# A minibinder against ribosomal protein S7

The surface we are looking at is a helical face of the 30S ribosomal protein S7 from Candidatus Hodgkinia cicadicola, where leucine, methionine and tyrosine side chains lie among charged ones. An 86-residue minibinder covers it, mainly with its third helix. Every structure and binding effect here comes from computation, and none from experiment.

Target: MSRNRKVNNTVFSYSDKCLMLSKLINYIMRDGKKRMAMLILKKSLDYINDRLHINPLKVLYEAVDNVTPYIEVRNMRIGGVSYQIPIDIPVDRRLGLGLRWMVDAAKQRREVTAWLRLAWEIIDSVLRKSSSFKRRETMHNLAKNNQAFAHMGW

Starting binder: GLQEMIDVLKKYRKELRKLRKRTKSKAIKKEISFLLRKIKQFFSEARSGDDVPEWLARYNFQFLSDYSEHLIKKVRKRIETGDDHD

Backbone model:
């Protein structure tokens, strides 16, 4: 029987989709410069549209779904011994965390402009080869490897 | 255009208000109320224009339209099949 990792990776609700662009703008924004963050997002979505000929919102939704974690590990000290304990991420925290990871990863890319860095992080996240996707997979693998300790997280 | 998006959302608003009165589910009433607040916010932002540029309004319209269609279909089906409960 295959692993049930996909059982815990739920599709975002429609209310989450309504909030996605506003949250993304806020994570891009620096020093209160909302108009610059909006311009970066606009140019990124326009680039995705022009290059892929796919609705950039659908591309963005799939990218964020791919990079959003649903489980993490927490270091806890129990009886003088440190453990890495798998803990489910609350549903209301997941979207924000995925968006933050994607924006953080985009900032580390080598493309010339901010909007190109964001656009390619999104595209690569759909293709499951972005550094934000790899970050999610690393966290999920760590949680899987520590499942023996899952009962200790309360 | 912007006027066309507003007209479409007004149609959804009317149907959503009707369904909110009909449903027995408190959870569905809350979900409809959330969507209605977002539609009201869209109308407010469309009037001002300065806070939300047209390209962003178009994307927001796409989400609101899709959500409205989904929720209307879901609620109608639950009422018709008798599954309209919390």
């Amino acid at each position: 029987m295959s692993r049930n990792r996909k059982v815990n990776n739920t599709v975002f609700s429609y209310s989450d989709k309504c909030l996605m662009l506003s949250k993304l703008i806020n994570y891009i924004m620096r020093d209160g410069k909302k108009r610059m963050a909006m311009l970066i997002l606009k140019k990124s979505l326009d680039y995705i549209n022009d290059r892929l000929h796919i609705n950039p919102l659908k591309v963005l939704y799939e990218a964020v779904d791919n990079v959003t974690p649903y489980i993490e590990v927490r270091n806890m000290r129990i009886g003088g011994v440190s453990y890495q304990i798998p803990i489910d991420i609350p549903v209301d925290r997941r979207l924000g965390l995925g968006l933050r990871w994607m924006v953080d990863a985009a900032k580390q890319r080598r493309e010339v402009t901010a909007w190109l860095r964001l656009a390619w992080e999104i595209i690569d996240s759909v293709l499951r080869k972005s550094s934000s996707f790899k970050r999610r997979e690393t966290m999920h693998n760590l949680a899987k490897n520590n499942q023996a300790f899952a009962h200790m997280g309360w | 255009g912007l006027q066309e998006m507003i007209d479409v959302l007004k149609k959804y608003r009317k149907e959503l208000r009707k369904l909110r009165k009909r449903t027995k589910s408190k959870a569905i009433k809350k979900e409809i109320s959330f969507l209605l607040r977002k539609i009201k916010q869209f109308f407010s932002e469309a009037r001002s224009g300065d806070d939300v540029p047209e390209w962003l309004a178009r994307y927001n319209f796409q989400f609101l339209s899709d959500y409205s269609e989904h929720l209307i279909k879901k609620v109608r089906k639950r009422i018709e099949t008798g599954d309209d409960h919390d």

Mutations are always in the binder, and each design is compared with the best so far, which we call the working design.

## The patch around target Met38 and Lys42

We begin with W55Y+L64V, and computed binding goes down sharply. Binder Trp55 lies against target Met38, Leu41 and Lys42, while binder Leu64 only grazes target Cys18. Both replacements are smaller, but with no reliable placement of the variant, we cannot tell which matters.

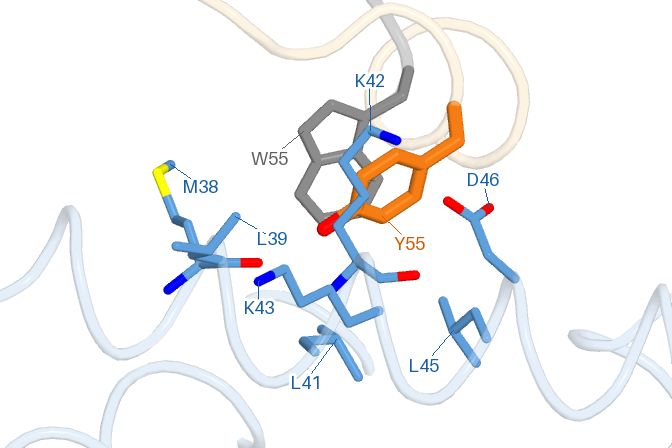
W55Y overlaid on the earlier pose near target Met38, Leu41 and Lys42, with the old side chain gray, the new one orange and target residues blue. Only one of the repeated predictions is pictured each time, with dashes for its possible hydrogen bonds; the text follows the consensus of the predictions, so the two can differ.

With K38Q+P53A+W55Q, predicted affinity rises greatly, and this becomes the working design. Binder Gln38 meets target Cys18, Ala53 eases away from target Met38, and Gln55 keeps only target Lys42. The binder seems to settle differently: its Asp50 gains a salt bridge to target Arg35, its Val52 reaches that arginine and its Phe34 gains target Leu19, while its Leu56 and Tyr59 leave target Leu21. No single mutation can take the credit.

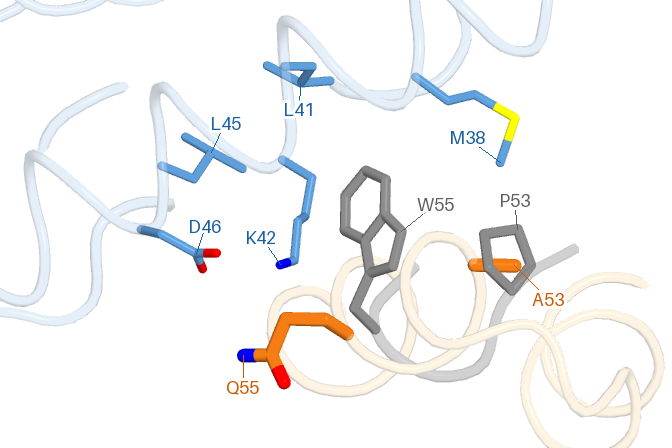
W55Q and P53A beside target Met38, Leu41 and Lys42.

V52D+Y67V is expected to be a much weaker binder, and its position on the target is uncertain. Binder Val52 nestles among target Arg35, Met38, Leu39 and Lys42, where burying a carboxylate could be costly despite the positive neighbors. Meanwhile, binder position 67 loses the ring that covers target Tyr14, Ser15 and Cys18.

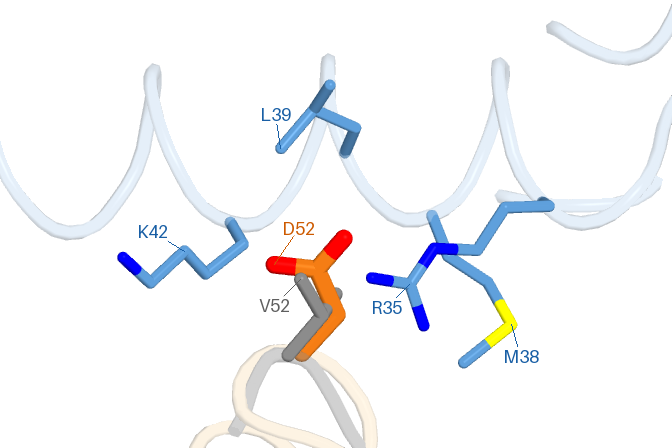
V52D superimposed on the earlier pose, among target Arg35, Met38, Leu39 and Lys42.

## Along the binder's third helix

Q38K+A53P+F63I is far inferior by the score, with no dependable model of the complex. It undoes two of the adopted mutations and removes the binder ring touching target Lys17 and Tyr61. The restored lysine and proline may disturb the new seating, though their effect is entangled with the isoleucine's.

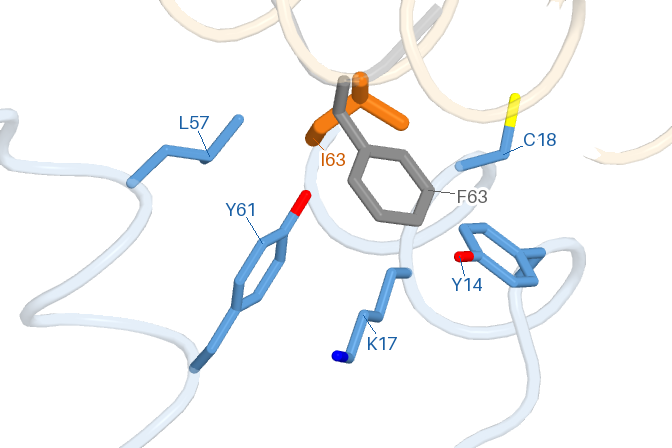
F63I placed on the earlier pose, near target Lys17, Cys18 and Tyr61.

Next, Q38M+Y59S+N60D is predicted to impair binding severely. Binder Tyr59 rests against target Leu45 and Pro56 and hydrogen-bonds to target Asp46, a reach serine cannot match. Aspartate puts a charge where binder Asn60 meets target Leu21 and Leu57, and methionine replaces the glutamine at target Cys18. Without a trustworthy pose, these remain possible causes.

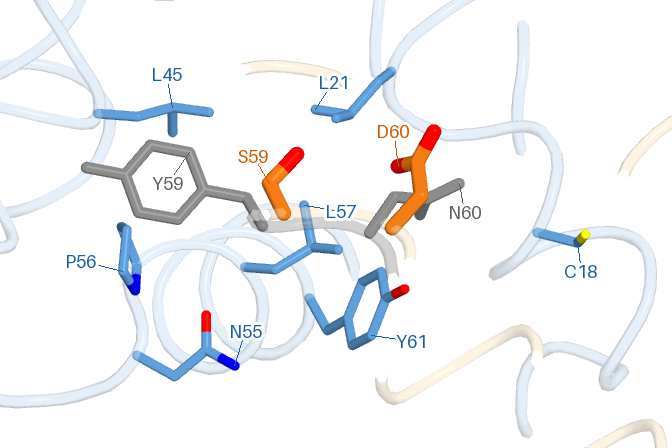
N60D and Y59S laid over the earlier pose, near target Leu21, Leu45, Pro56 and Leu57.

For V52Y+Y67L, predicted affinity falls steeply, and no convincing complex emerges. Tyrosine may be too bulky for the valine's niche by target Met38 and Leu39. Leucine at binder position 67 stays hydrophobic but offers target Tyr14 no flat ring.

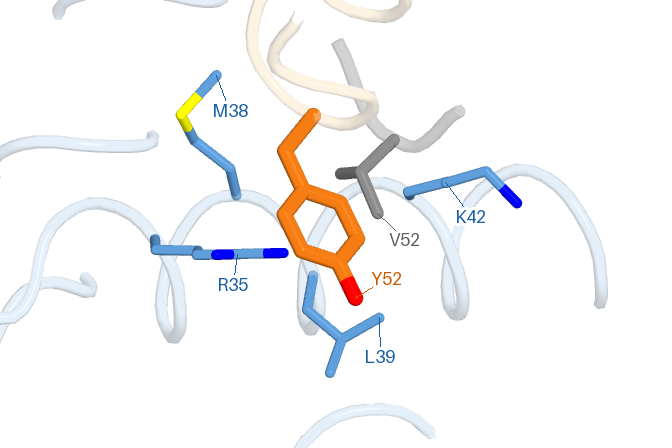
V52Y with target Arg35, Met38, Leu39 and Lys42.

Computed binding also goes far down with Y59Q+F63A, whose docking is unresolved. Two binder rings disappear together, one from target Leu45 and Pro56, the other from target Lys17 and Tyr61. Glutamine can hydrogen-bond, but it probably cannot replace so much nonpolar surface.

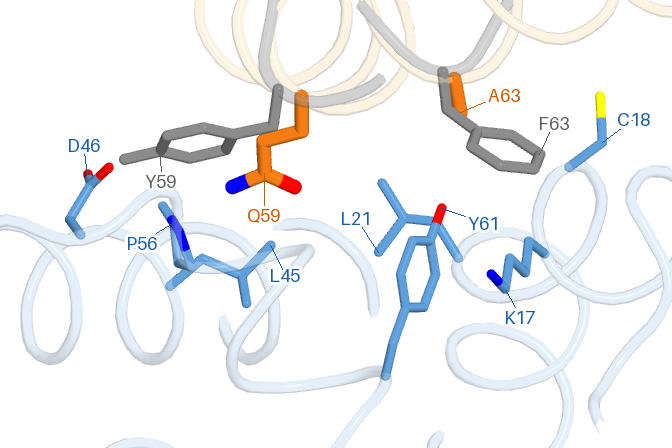
Y59Q and F63A set onto the earlier pose, near target Lys17, Leu45, Asp46 and Tyr61.

L56Q+Y59N is likewise expected to bind far more weakly, with no credible pose. Binder Leu56 sits against target Met38, Leu41 and Lys42, and Tyr59 covers nearby target Leu45. Polar amides probably suit this greasy stretch poorly.

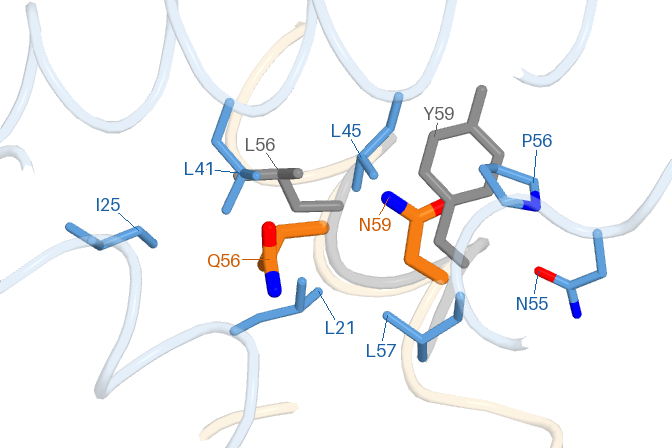
L56Q and Y59N overlaid on the earlier pose, near target Leu41, Leu45 and Pro56.

## From target Tyr14 across to Arg35

F63I+Y67H is predicted to improve binding, and we carry it forward. Binder Ile63 gives up target Tyr61, keeps Lys17 and adds Tyr14 and Cys18, suggesting that a compact, branched side chain fits here. Binder His67 still presents a ring to target Tyr14 and Cys18, and binder Tyr59 gains target Leu57. So F63I, seen earlier in a much poorer design, is acceptable in different company.

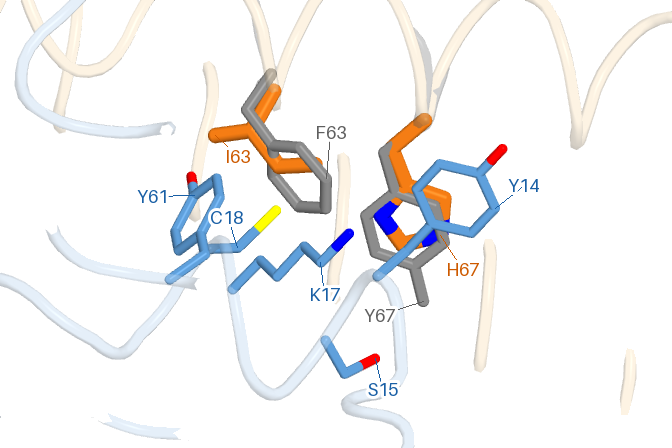
F63I and Y67H beside target Tyr14, Lys17, Cys18 and Tyr61.

With A53S+Y59H, predicted affinity falls a long way, and the binder cannot be placed reliably. Binder Ala53 hardly reaches target Met38, so suspicion falls more on position 59. Histidine is shorter and more polar than tyrosine, and may fail to span target Leu45, Pro56, Leu57 and Asp46.

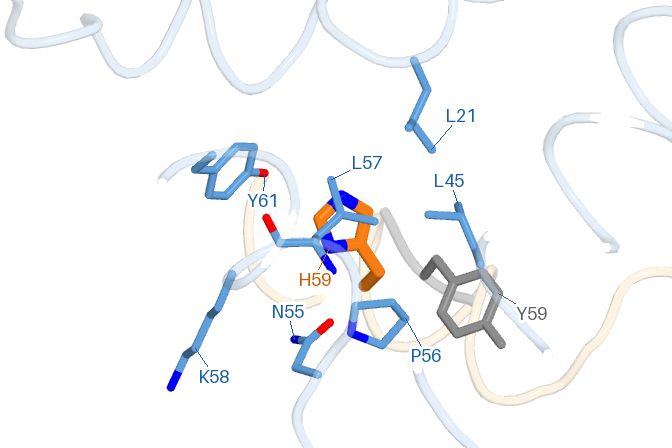
Y59H superimposed on the earlier pose, near target Leu45, Pro56 and Leu57.

L56V+D66R is inferior by the score. Binder Val56 retains target Met38 but loses Leu41 and Lys42, and binder Val52 also loses that lysine. Binder residue 66 only skims target Tyr14 before and after, so the shortened side chain at 56 is the likelier cause.

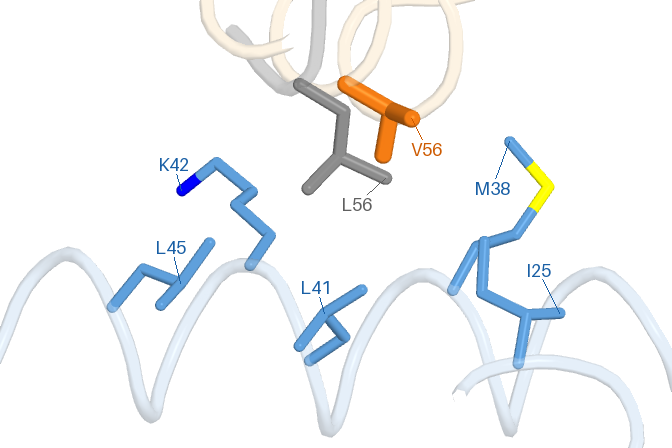
L56V near target Met38, Leu41 and Lys42.

Computed binding goes down for D50P+H70E. Proline in the binder's loop touches target Arg35 but cannot form the salt bridge, while binder Glu70 stays against target Tyr14. Binder Val52 and Leu56 lose contacts too. Gains elsewhere, including a hydrogen bond from binder Gln55 to target Lys42, apparently do not compensate.

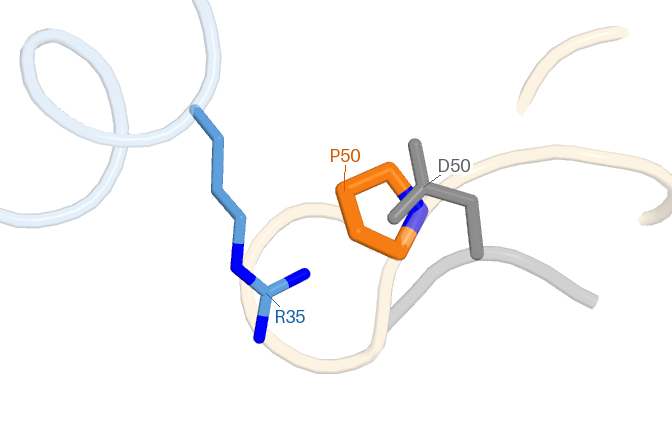
D50P beside target Arg35, with the old binder laid onto the new pose.

## Around target Leu41, Leu45 and Cys18

Q55R+Y59F+Q62H is predicted to impair binding greatly, leaving the pose undetermined. Phenylalanine keeps the ring at binder position 59 but has no hydroxyl to offer target Asp46. Arginine at 55 could also repel target Lys42, while binder Gln62 had only a marginal contact with target Asn55. The hydroxyl may matter, but this design does not isolate it.

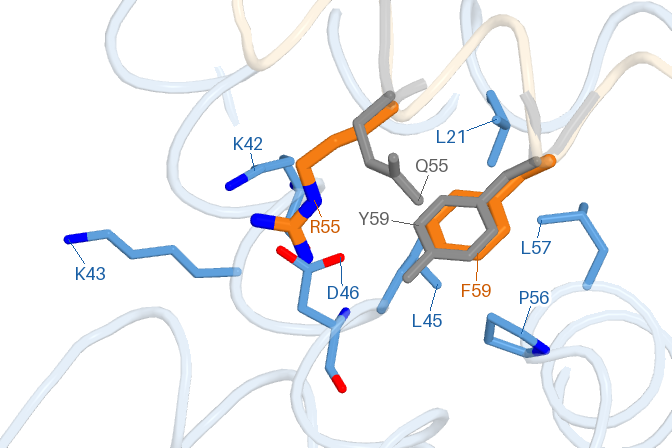
Y59F and Q55R placed on the earlier pose, near target Lys42, Leu45 and Asp46.

Predicted affinity rises with L56I+H67Y, our new working design. Binder Ile56 releases target Met38 but holds Leu41 and Lys42, which valine lost. The restored binder Tyr67 has the same partners as histidine, target Tyr14 and Cys18. Binder Asp51 gains a salt bridge to target Arg35, which may contribute to the improvement.

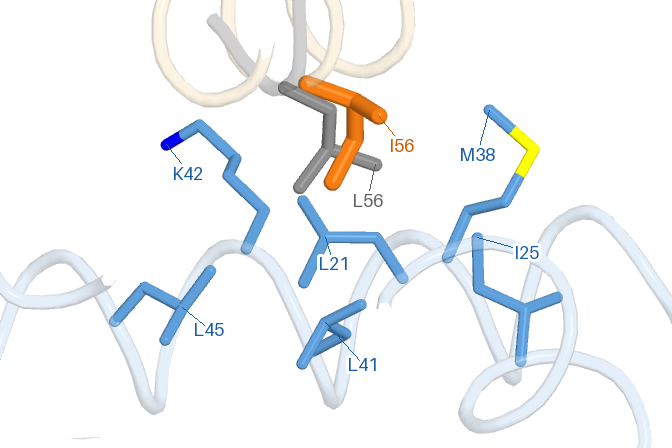
L56I among target Met38, Leu41, Lys42 and Leu45.

A53P+I56L is expected to be a weaker binder, although both residues now press against target Met38. Binder Val52 loses target Arg35, Asn60 loses target Leu21, and Tyr59 loses a hydrogen bond to the backbone of target Asp46. Extra contact at the methionine may come at the expense of fit elsewhere.

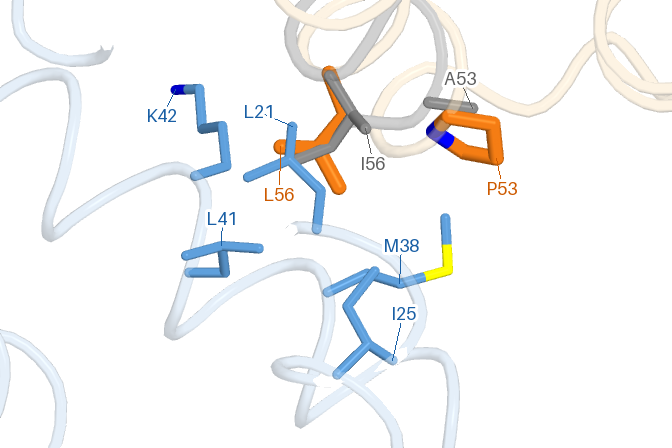
I56L and A53P near target Met38, Leu41 and Lys42.

L64Y+D66T leaves computed binding about the same, so the working design stands. Binder Tyr64 makes fuller contact with target Cys18, Thr66 still only brushes target Tyr14, and binder Gln62 gains a hydrogen bond to target Asn55. The contacts do not explain why these additions bring no benefit.

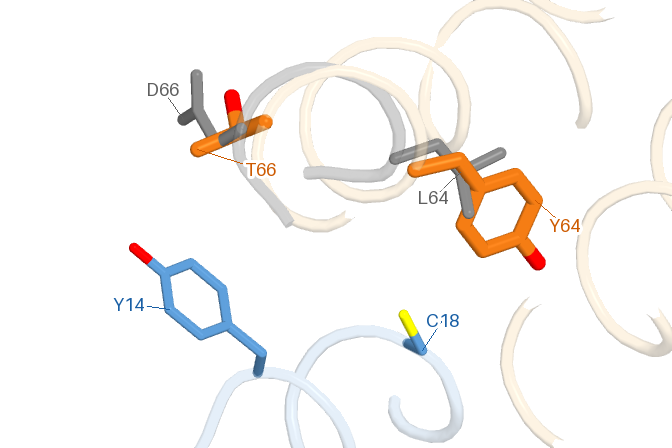
L64Y and D66T beside target Tyr14 and Cys18.

## What this surface asks of a binder

The best design overall carries K38Q+P53A+W55Q+L56I+F63I. Its modelled interface is confident, and its predicted binding is far stronger than the starting binder's.

Final binder: GLQEMIDVLKKYRKELRKLRKRTKSKAIKKEISFLLRQIKQFFSEARSGDDVAEQIARYNFQILSDYSEHLIKKVRKRIETGDDHD

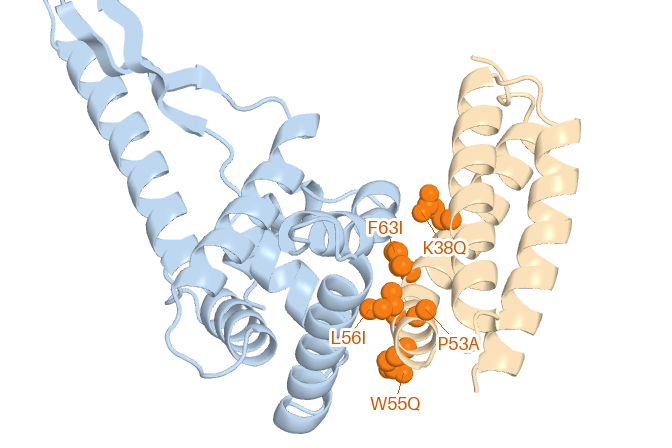
The final complex, with the target pale blue, the binder pale orange and side chains that differ from the start as orange spheres.

Because mutations come in groups, our lessons about single positions are inferences. The predictions favor tyrosine at binder position 59, covering target Leu45, Pro56 and Leu57 while hydrogen-bonding to Asp46; every design replacing it fares far worse. They favor aspartates at binder positions 50 and 51 facing target Arg35, with a small hydrophobic valine at 52 and isoleucine at 56 against target Leu41 and Lys42. Toward target Tyr14 and Cys18, they favor isoleucine at binder position 63 and a ring, tyrosine or histidine, at 67. Binder Gln38, Ala53 and Gln55 are favored as a set, with Phe34, Asn60 and His70 completing the interface.

The predictions discourage charge or bulk at binder position 52, a shorter or polar side chain at 56, proline at 50 or 53, and valine or leucine at 67.